# Fitting a nanobody to a helical protein surface

A surface that mixes small nonpolar side chains with long charged ones poses a chemical problem: a binder must cover the oily parts without stripping water from polar groups that it cannot pair. The site studied here is of this kind, a mostly helical patch on a carboxymuconolactone decarboxylase family protein from Xanthobacter oligotrophicus. All structures and binding outcomes below are computed, and none comes from an experiment.

Target sequence: MSVQALASSPAQDAGTALTPSERDRYDANYIALFGDVSENAHRRWEVTDRLGRTDLVRLIEDLRIKAIHENSLGIKVQQLVQFGQLVALGKKPAAEHHAQAALKAGATVDELLGVVETAFITGGVPAYSLGIEIIAALEPAPAR

Starting nanobody (VHH): EVQLVESGGGLVQAGGSLRLSCVASGITISTRFMAWYRQPPGNERDWVATISRDYTNYADSVKGRFTVSRDNAKNTLYLQMNSLEPEDTATYYCWDIGSDIWGQGTLVTVSS

Predicted starting complex, target first:
Amino acid sequence: MSVQALASSPAQDAGTALTPSERDRYDANYIALFGDVSENAHRRWEVTDRLGRTDLVRLIEDLRIKAIHENSLGIKVQQLVQFGQLVALGKKPAAEHHAQAALKAGATVDELLGVVETAFITGGVPAYSLGIEIIAALEPAPAR
Amino acid sequence: EVQLVESGGGLVQAGGSLRLSCVASGITISTRFMAWYRQPPGNERDWVATISRDYTNYADSVKGRFTVSRDNAKNTLYLQMNSLEPEDTATYYCWDIGSDIWGQGTLVTVSS
Repeated sequence: MSVQALASSPAQDAGTALTPSERDRYDANYIALFGDVSENAHRRWEVTDRLGRTDLVRLIEDLRIKAIHENSLGIKVQQLVQFGQLVALGKKPAAEHHAQAALKAGATVDELLGVVETAFITGGVPAYSLGIEIIAALEPAPAR
Repeated sequence: EVQLVESGGGLVQAGGSLRLSCVASGITISTRFMAWYRQPPGNERDWVATISRDYTNYADSVKGRFTVSRDNAKNTLYLQMNSLEPEDTATYYCWDIGSDIWGQGTLVTVSS
């Protein structure tokens, strides 16, 4: 066993930029939910990699994978809850993505509307109006 | 020790079918976040399909032709591949994403 083999261990890279394998694993979450990588996540990783702050990114992405995919609610309900929280927080681009992910996971437009109505209780008319806007933009015309 | 072992690869004619198996040991896969990836010769690893608890999703290039499933009694993940094309030639890997454990891969060659 050589010094080079020891120097290459994953433990020695913990404080450095995300490895290709780590990027693939964290991308897998976004691909599973949205069918594609997240450009927002890539921008965050690029910035934190450049600034030497990748350790927290690893913890956040690992927690995100566990909280979404190992959640007792199942993917559909978990995405609906996340959509409603983002609507209440006023985070439109993220809320749009999670509305789409909920639909992919089998949610109905009626369920999205129920979530938006619930978000009104927490975030008031601005949250409700945002949620309605998102639903209107995502609702294709299934019947002509 | 957690292990994933793929099998079922081989040579098949275009238009044919194969079923790949990924047998897990040391971990129960029944609800886990798992995926199939493939690496064509000389290329990067590409996503094929994902299974998470009650949800499946597929790359556009395989949608309608490939089906991921699991058999909890056998602790096995499957990839059913139909209507195979030469572009499907690759080493196929199963991946338990939560634990970051990959199988060793099984080679699929689709001839024209």

Residues are numbered sequentially along each chain, not by an antibody scheme. All mutations are in the binder, whose variable loops are CDR1, CDR2 and CDR3. Each mutant is made from and compared with the baseline, the best design up to that point.

## 1. F33L+D54G

What happens when F33L in CDR1 is combined with D54G in CDR2?

Prediction: The calculation disfavors F33L+D54G, so the baseline stays. Binder Phe33 lies against target Ala28, Asn29, Ala32, Ile65 and His69, whereas binder Asp54 only grazes target Gly74 and Ile75. The mutant cannot be placed reliably. Leucine may cover this patch less well than a flat ring, though the added glycine could also loosen CDR2.

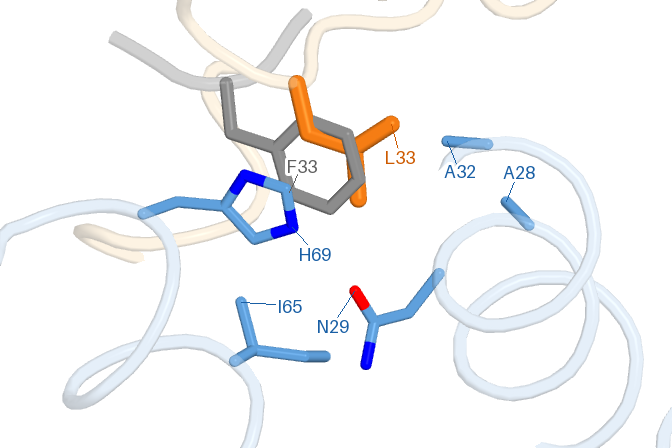
F33L is shown with the old side chain gray, the new one orange, and target Ala28, Asn29, Ala32, Ile65 and His69 blue. Each close-up shows one of several predicted models, with close polar atoms joined by dashes; the description keeps to bonds found in a majority of the models.

## 2. R53T

How does R53T, which shortens a CDR2 side chain and removes its charge, affect binding?

Prediction: Predicted affinity decreases, and R53T is dropped. Binder Arg53 merely brushes target Glu70, Asn71 and Gly74, yet the threonine mutant has no dependable binding position. Such light contacts do not explain the loss.

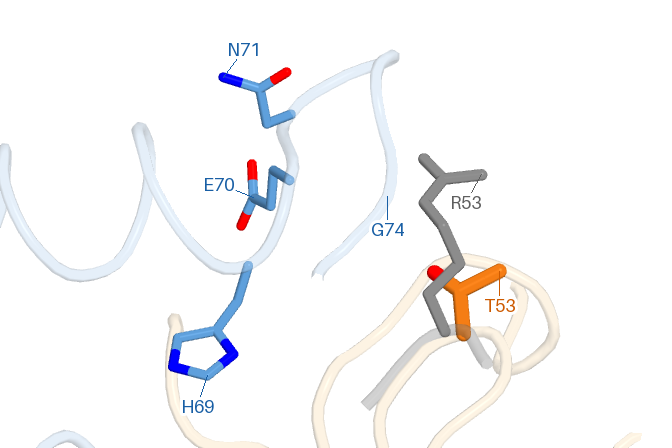
R53T is overlaid on the baseline pose beside target His69, Glu70, Asn71 and Gly74.

## 3. F33N

What follows when F33N exchanges an aromatic ring for a small amide?

Prediction: F33N is expected to be a weaker binder and is set aside. The ring spans target Ala28, Asn29, Ala32, Ile65 and His69, and with asparagine the modelled complex becomes uncertain. This single mutation suggests that the partly nonpolar patch needs a broad hydrophobic cover, which a short polar side chain cannot supply.

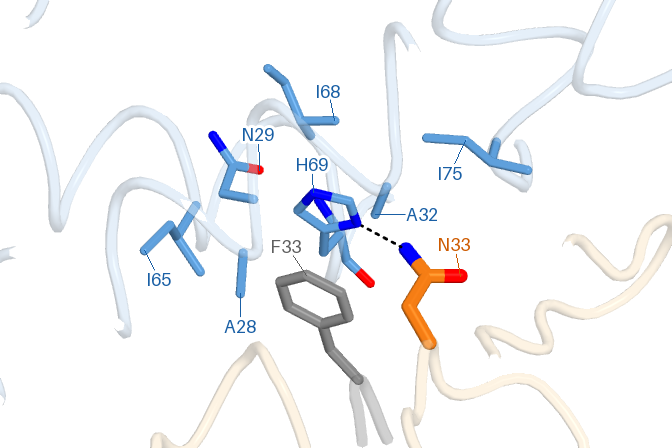
F33N appears among target residues including Ala28, Ala32, Ile65 and His69.

## 4. W95D

How does the binder fare with W95D, an acid in place of tryptophan at the base of CDR3?

Prediction: W95D lowers predicted affinity and is not kept. Binder Trp95 rests on target Asp24, Arg25 and Ala28, while the mutant finds no convincing fit. Aspartate could in principle pair with the arginine, but it probably gives up too much packing surface and may be repelled by target Asp24.

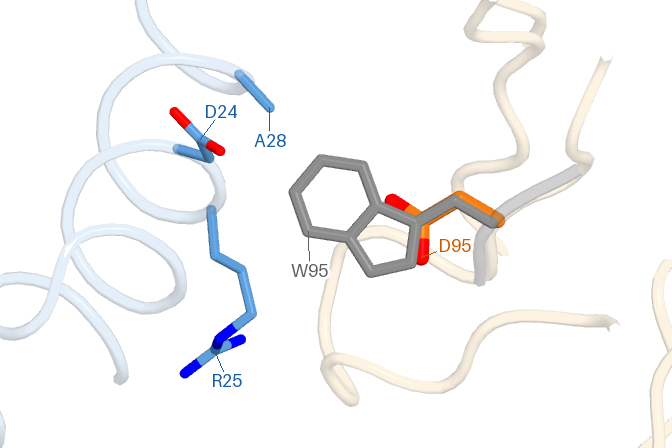
W95D is superimposed on the baseline pose with target Asp24, Arg25 and Ala28.

## 5. G98R+D100W

What is the effect of putting large side chains into CDR3 with G98R+D100W?

Prediction: The pair is disfavored by the calculation, leaving the baseline unchanged. Binder Gly98 sits at the fringe of target Arg25 and Glu70, and binder Asp100 leans on that arginine. No trustworthy complex emerges for the mutant. Crowding or a more positive loop beside target Arg25 could be responsible, but the mutations cannot be judged separately.

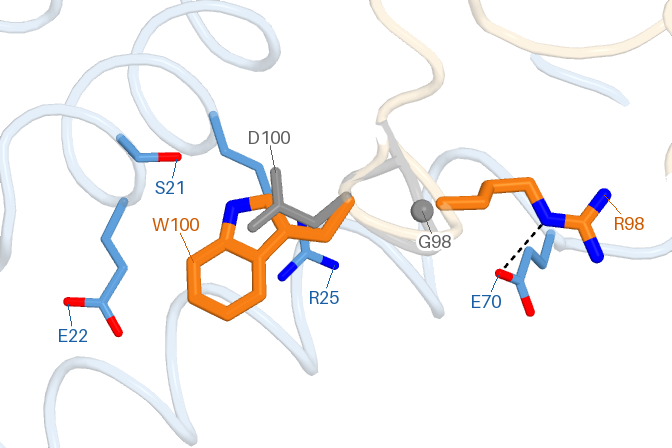
G98R+D100W is drawn with target Ser21, Glu22, Arg25 and Glu70.

## 6. R53E+N57Y

Which way does binding move when R53E+N57Y reverses a charge and adds a ring in CDR2?

Prediction: Computed affinity falls, and neither mutation is retained. Binder Asn57 hydrogen-bonds to the backbone of target Ile31 and Ala32, while binder Arg53 is peripheral. The mutant's placement is unresolved. Tyrosine probably cannot reproduce the amide's short reach to the backbone, although the charge reversal may contribute too.

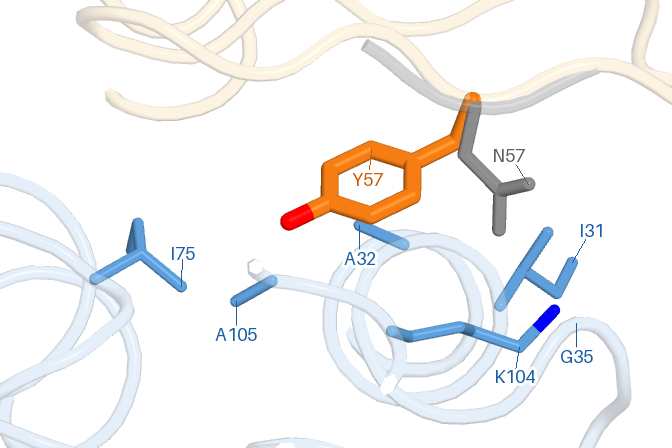
N57Y is laid onto the baseline pose near target Ile31, Ala32, Gly35 and Lys104.

## 7. S52G

What does removing a CDR2 side chain with S52G do?

Prediction: Predicted affinity is about the same, so the baseline keeps serine. Binder Ser52 touches and hydrogen-bonds to target His69, whereas glycine makes no lasting contact. The nanobody shifts: its Arg53 meets target Ser72, and its Asp54 engages target Gly74 and the Ile75 backbone. These gains may offset the losses, which include binder Thr50's packing on target Ala32 and binder Tyr55's hydrogen bond to that residue's backbone.

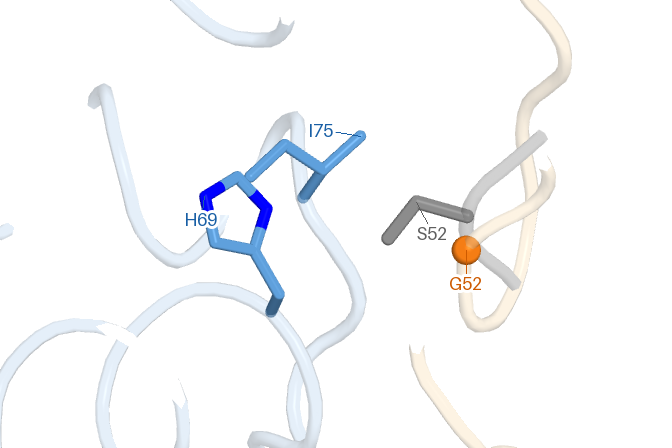
S52G is shown beside target His69 and Ile75.

## 8. S99N

How does S99N, an amide in place of a hydroxyl in CDR3, compare with the baseline?

Prediction: Predicted affinity increases, and S99N becomes the baseline. Binder Ser99 has no steady partner, but asparagine hydrogen-bonds to target Lys66, plausibly because it reaches farther. Target Glu70 also gains a salt bridge with binder Arg32 and a hydrogen bond to the backbone of binder Phe33.

Binder Lys63 is no longer close to the like charge of target Lys104, although binder Arg32 now approaches target Lys66 and binder Thr50 leaves target Ala32. The benefit may therefore reflect adjustments across the interface.

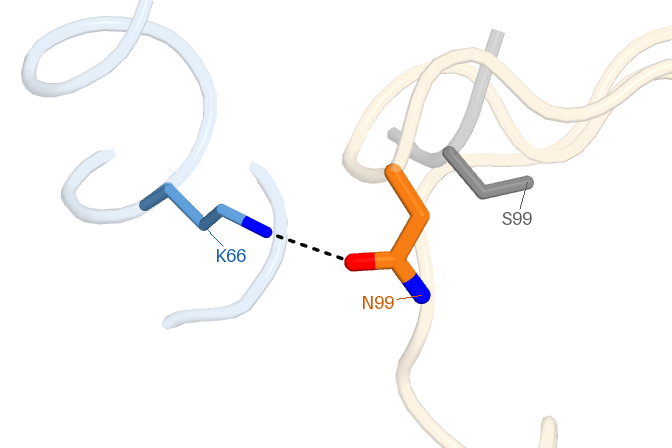
S99N is drawn with target Lys66.

## 9. F33L+I97S

What happens when F33L+I97S trims hydrophobic side chains in CDR1 and CDR3?

Prediction: This mutant is expected to be a much weaker binder and is discarded. Binder Phe33 covers the patch around target Ala32 and Ile65. Binder Ile97 touches target Ala28 and hydrogen-bonds through its own backbone to target Arg25. With both replaced, no reliable arrangement is found, perhaps because too much neighboring nonpolar surface disappears at once.

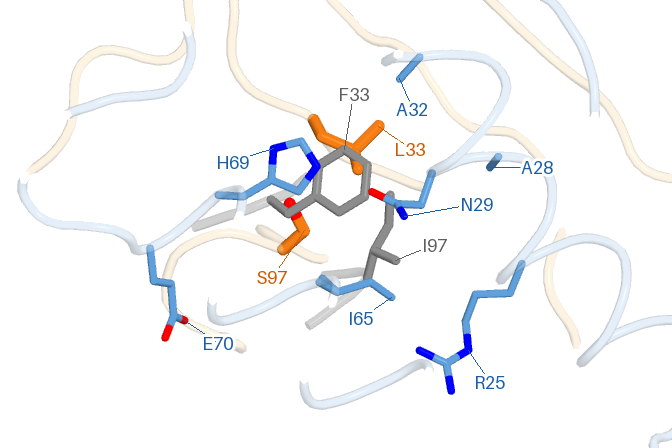
F33L+I97S appears with target residues including Arg25, Ala28, Ala32, Ile65 and His69.

## 10. Y55E+N99G

Where does Y55E+N99G, with an acid in CDR2 and a glycine in CDR3, leave binding?

Prediction: The calculation finds little difference, and the baseline stands. Binder Tyr55 hydrogen-bonds to target Lys104 and the Ala32 backbone. Glutamate instead forms a salt bridge with that lysine and preserves packing on target Ile75 and Ala105. Target Lys66 loses its hydrogen bonds to binder Asn99 and the Gly98 backbone, and binder Arg32 loses its salt bridge to target Glu70. The new charge pair may compensate for these losses.

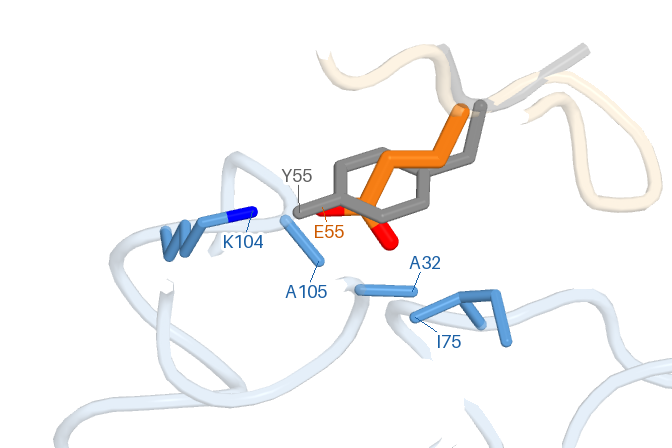
Y55E is shown with target Ala32, Ile75, Lys104 and Ala105.

## 11. S52Y

What is expected when S52Y moves a hydroxyl onto the end of an aromatic ring?

Prediction: Modelled affinity drops sharply, so serine stays. Binder Ser52 fits against target His69 and Ile75 and hydrogen-bonds to the histidine, while the tyrosine mutant has no well-defined pose. Since glycine is tolerated here in the starting design, excess bulk is a likelier cause than the missing hydrogen bond.

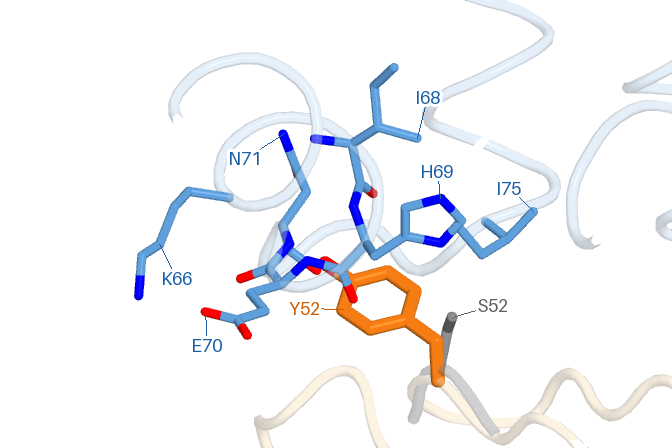
S52Y is overlaid on the baseline pose near target Ile68, His69, Glu70 and Ile75.

## 12. T28D+R32K

How does the binder respond to T28D+R32K, which adds an acid and swaps basic residues in CDR1?

Prediction: T28D+R32K is expected to be a stronger binder and becomes the baseline. Binder Lys32 keeps the salt bridge to target Glu70 without arginine's close approach to target Lys66, and binder Asn57 gains packing on target Ala32. Binder position 28 has no steady target contact before or after. Reduced repulsion is a plausible explanation, though neither mutation is tested alone.

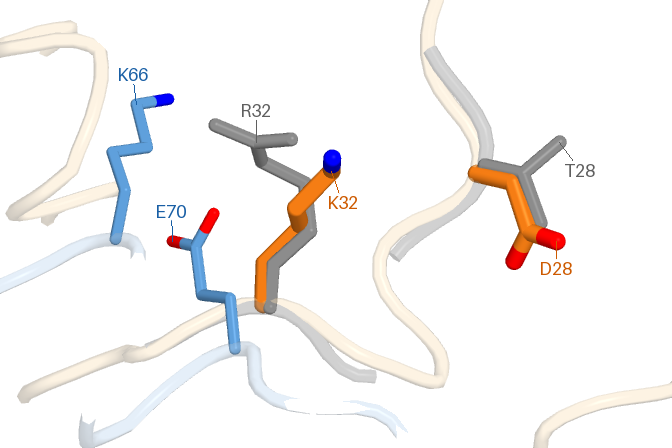
T28D+R32K is drawn with target Lys66 and Glu70.

## 13. S52T+Y55L

What comes of S52T+Y55L, which puts branched side chains into CDR2?

Prediction: The calculation strongly disfavors the pair, and it is dropped. Binder Thr52 still touches target His69 but lacks serine's hydrogen bond to it and contact with target Ile75. Binder Leu55 reaches only target Ala105, giving up tyrosine's contacts with target Ala32, Ile75 and Lys104. A new hydrogen bond from binder Asp54 to the target Ile75 backbone apparently cannot make up for this.

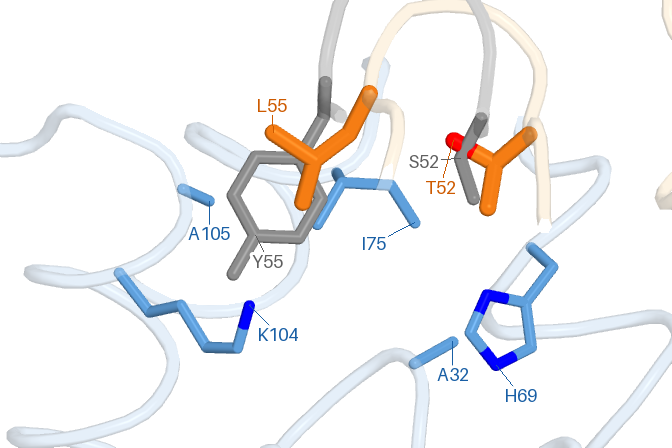
S52T+Y55L appears beside target Ala32, His69, Ile75, Lys104 and Ala105.

## 14. T31G

What does T31G, which removes a CDR1 side chain, do to binding?

Prediction: Predicted affinity decreases, and threonine is retained. Either residue only skims target His69 and Glu70. Elsewhere, packing is lost between binder Tyr55 and target Lys104, and between binder Asn57 and target Ala32. Local contacts offer no explanation, though glycine might act indirectly by making the loop more flexible.

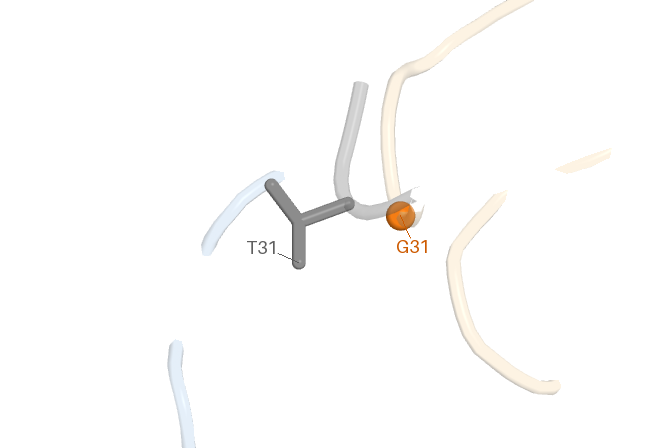
T31G is shown with no target residue near enough to draw.

## 15. R53G+I97V

How does shrinking side chains in CDR2 and CDR3 with R53G+I97V turn out?

Prediction: The calculation favors R53G+I97V, which becomes the baseline. Binder Gly53 gives up arginine's contacts with target Ser72 and the Asn71 backbone. Binder Val97 keeps its backbone hydrogen bond to target Arg25 but lacks isoleucine's packing on target Arg25 and Ala28.

The nanobody shifts, bringing its framework Trp47 onto target Gly35 and its Thr50 and Tyr55 onto target Ala32. Binder Ser52 loses packing, and the binder Phe33 backbone releases target Glu70. Smaller side chains may allow a closer fit around target Ala32, but neither mutation can be credited alone.

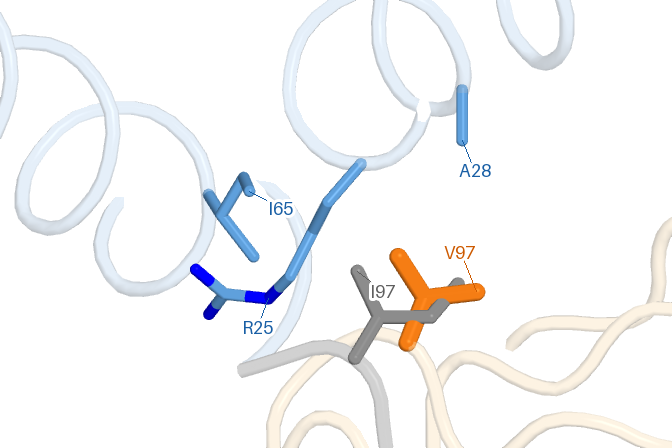
I97V is drawn with target Arg25, Ala28 and Ile65.

## 16. F33S+S52H

What results when F33S+S52H takes a ring out of CDR1 and puts one into CDR2?

Prediction: A far weaker binder is expected, so the baseline holds. Binder Phe33 covers target Asn29, Ala32, Ile65 and His69, and binder Ser52 hydrogen-bonds to that histidine. The mutant cannot be positioned with confidence. This fits the earlier single mutations, which suggest a need for nonpolar surface at position 33 and limited room at position 52.

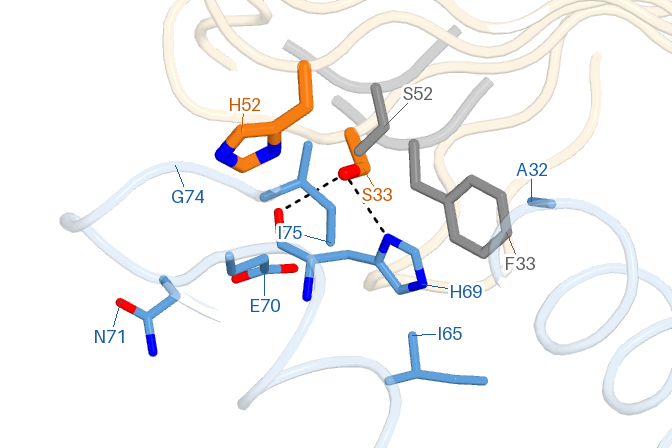
F33S+S52H appears among target residues including Ala32, Ile65, His69 and Ile75.

## 17. V97P+D100E

How do a proline and a longer acid in CDR3, V97P+D100E, affect the complex?

Prediction: Computed affinity decreases greatly, and neither mutation is kept. Target Arg25 hydrogen-bonds to the backbone of binder Val97 and lies against binder Asp100. The mutant's binding geometry is uncertain. Proline restricts the backbone and has no amide hydrogen, so it may distort this stretch, while glutamate's extra length could also matter.

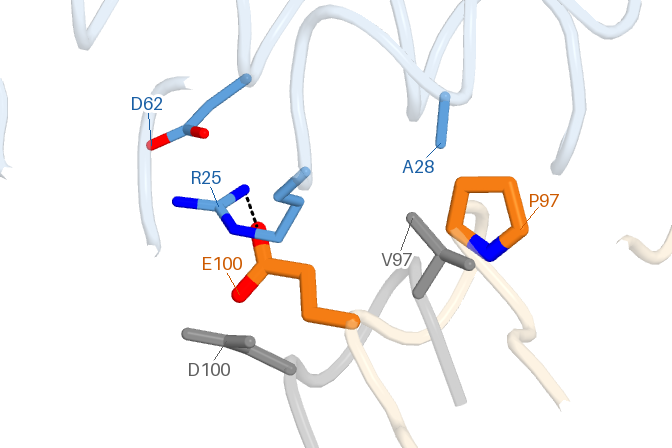
V97P+D100E is shown with target Arg25, Ala28 and Asp62.

## 18. S52D+G98Q

What happens with S52D+G98Q, an acid in CDR2 and an amide in CDR3?

Prediction: The pair is heavily disfavored by the calculation and is not adopted. Binder Ser52 hydrogen-bonds to target His69, and the binder Gly98 backbone to target Arg25. No dependable complex is obtained after mutation. Burying a charge at position 52 may be costly, and a side chain at position 98 may disturb the loop's shape.

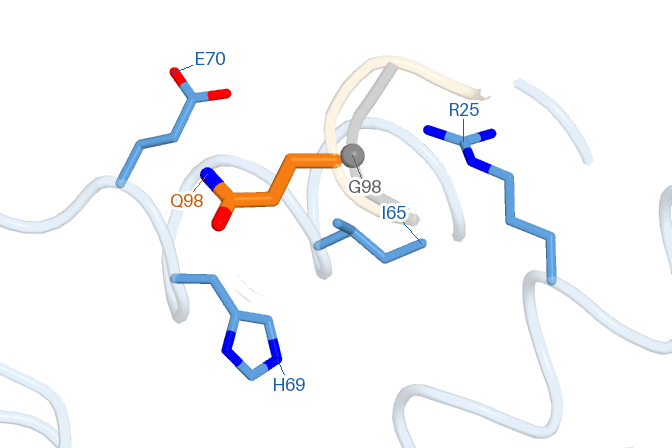
G98Q is drawn near target Arg25, Ile65, His69 and Glu70.

## What this target wants from a binder

The best design is mutant 15, which carries T28D+R32K+R53G+I97V+S99N. It is predicted to bind far more strongly than the starting nanobody, and its interface is modelled with confidence.

Final sequence: EVQLVESGGGLVQAGGSLRLSCVASGIDISTKFMAWYRQPPGNERDWVATISGDYTNYADSVKGRFTVSRDNAKNTLYLQMNSLEPEDTATYYCWDVGNDIWGQGTLVTVSS

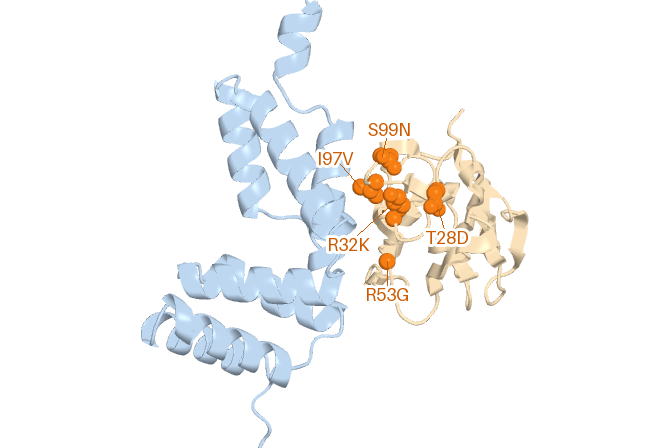
The final complex is shown with the target pale blue, the binder pale orange, and side chains that differ from the start as orange spheres.

The predictions favor aromatic cover for this helical surface. Binder Phe33 lies on target Asn29, Ala32, Ile65 and His69, and binder Trp95 on target Arg25 and Ala28. Binder Tyr55 packs against target Ala32, Ile75, Lys104 and Ala105 and bonds to the Ala32 backbone. Paired mutations suggest that a long side chain with a polar tip suits this position better than leucine. Binder Trp47 and Thr50 add packing, but their roles are untested.

Among these rings, the calculation favors compact binder residues: Ser52 beside target His69, Asn57 at the target Ala32 backbone, and Val97 and Gly98 offering their backbones to target Arg25, with Asp100 alongside. Binder Lys32 and Asn99 arrive in favored mutants, but their polar contacts are not steady features of the final interface.

The predictions argue against small polar replacements for binder Phe33 or Trp95, bulk at position 52, glycine at 31 and threonine at 53. Less certainly, because the evidence comes from paired mutations, they also disfavor proline at 97 and large side chains at 57 or 98.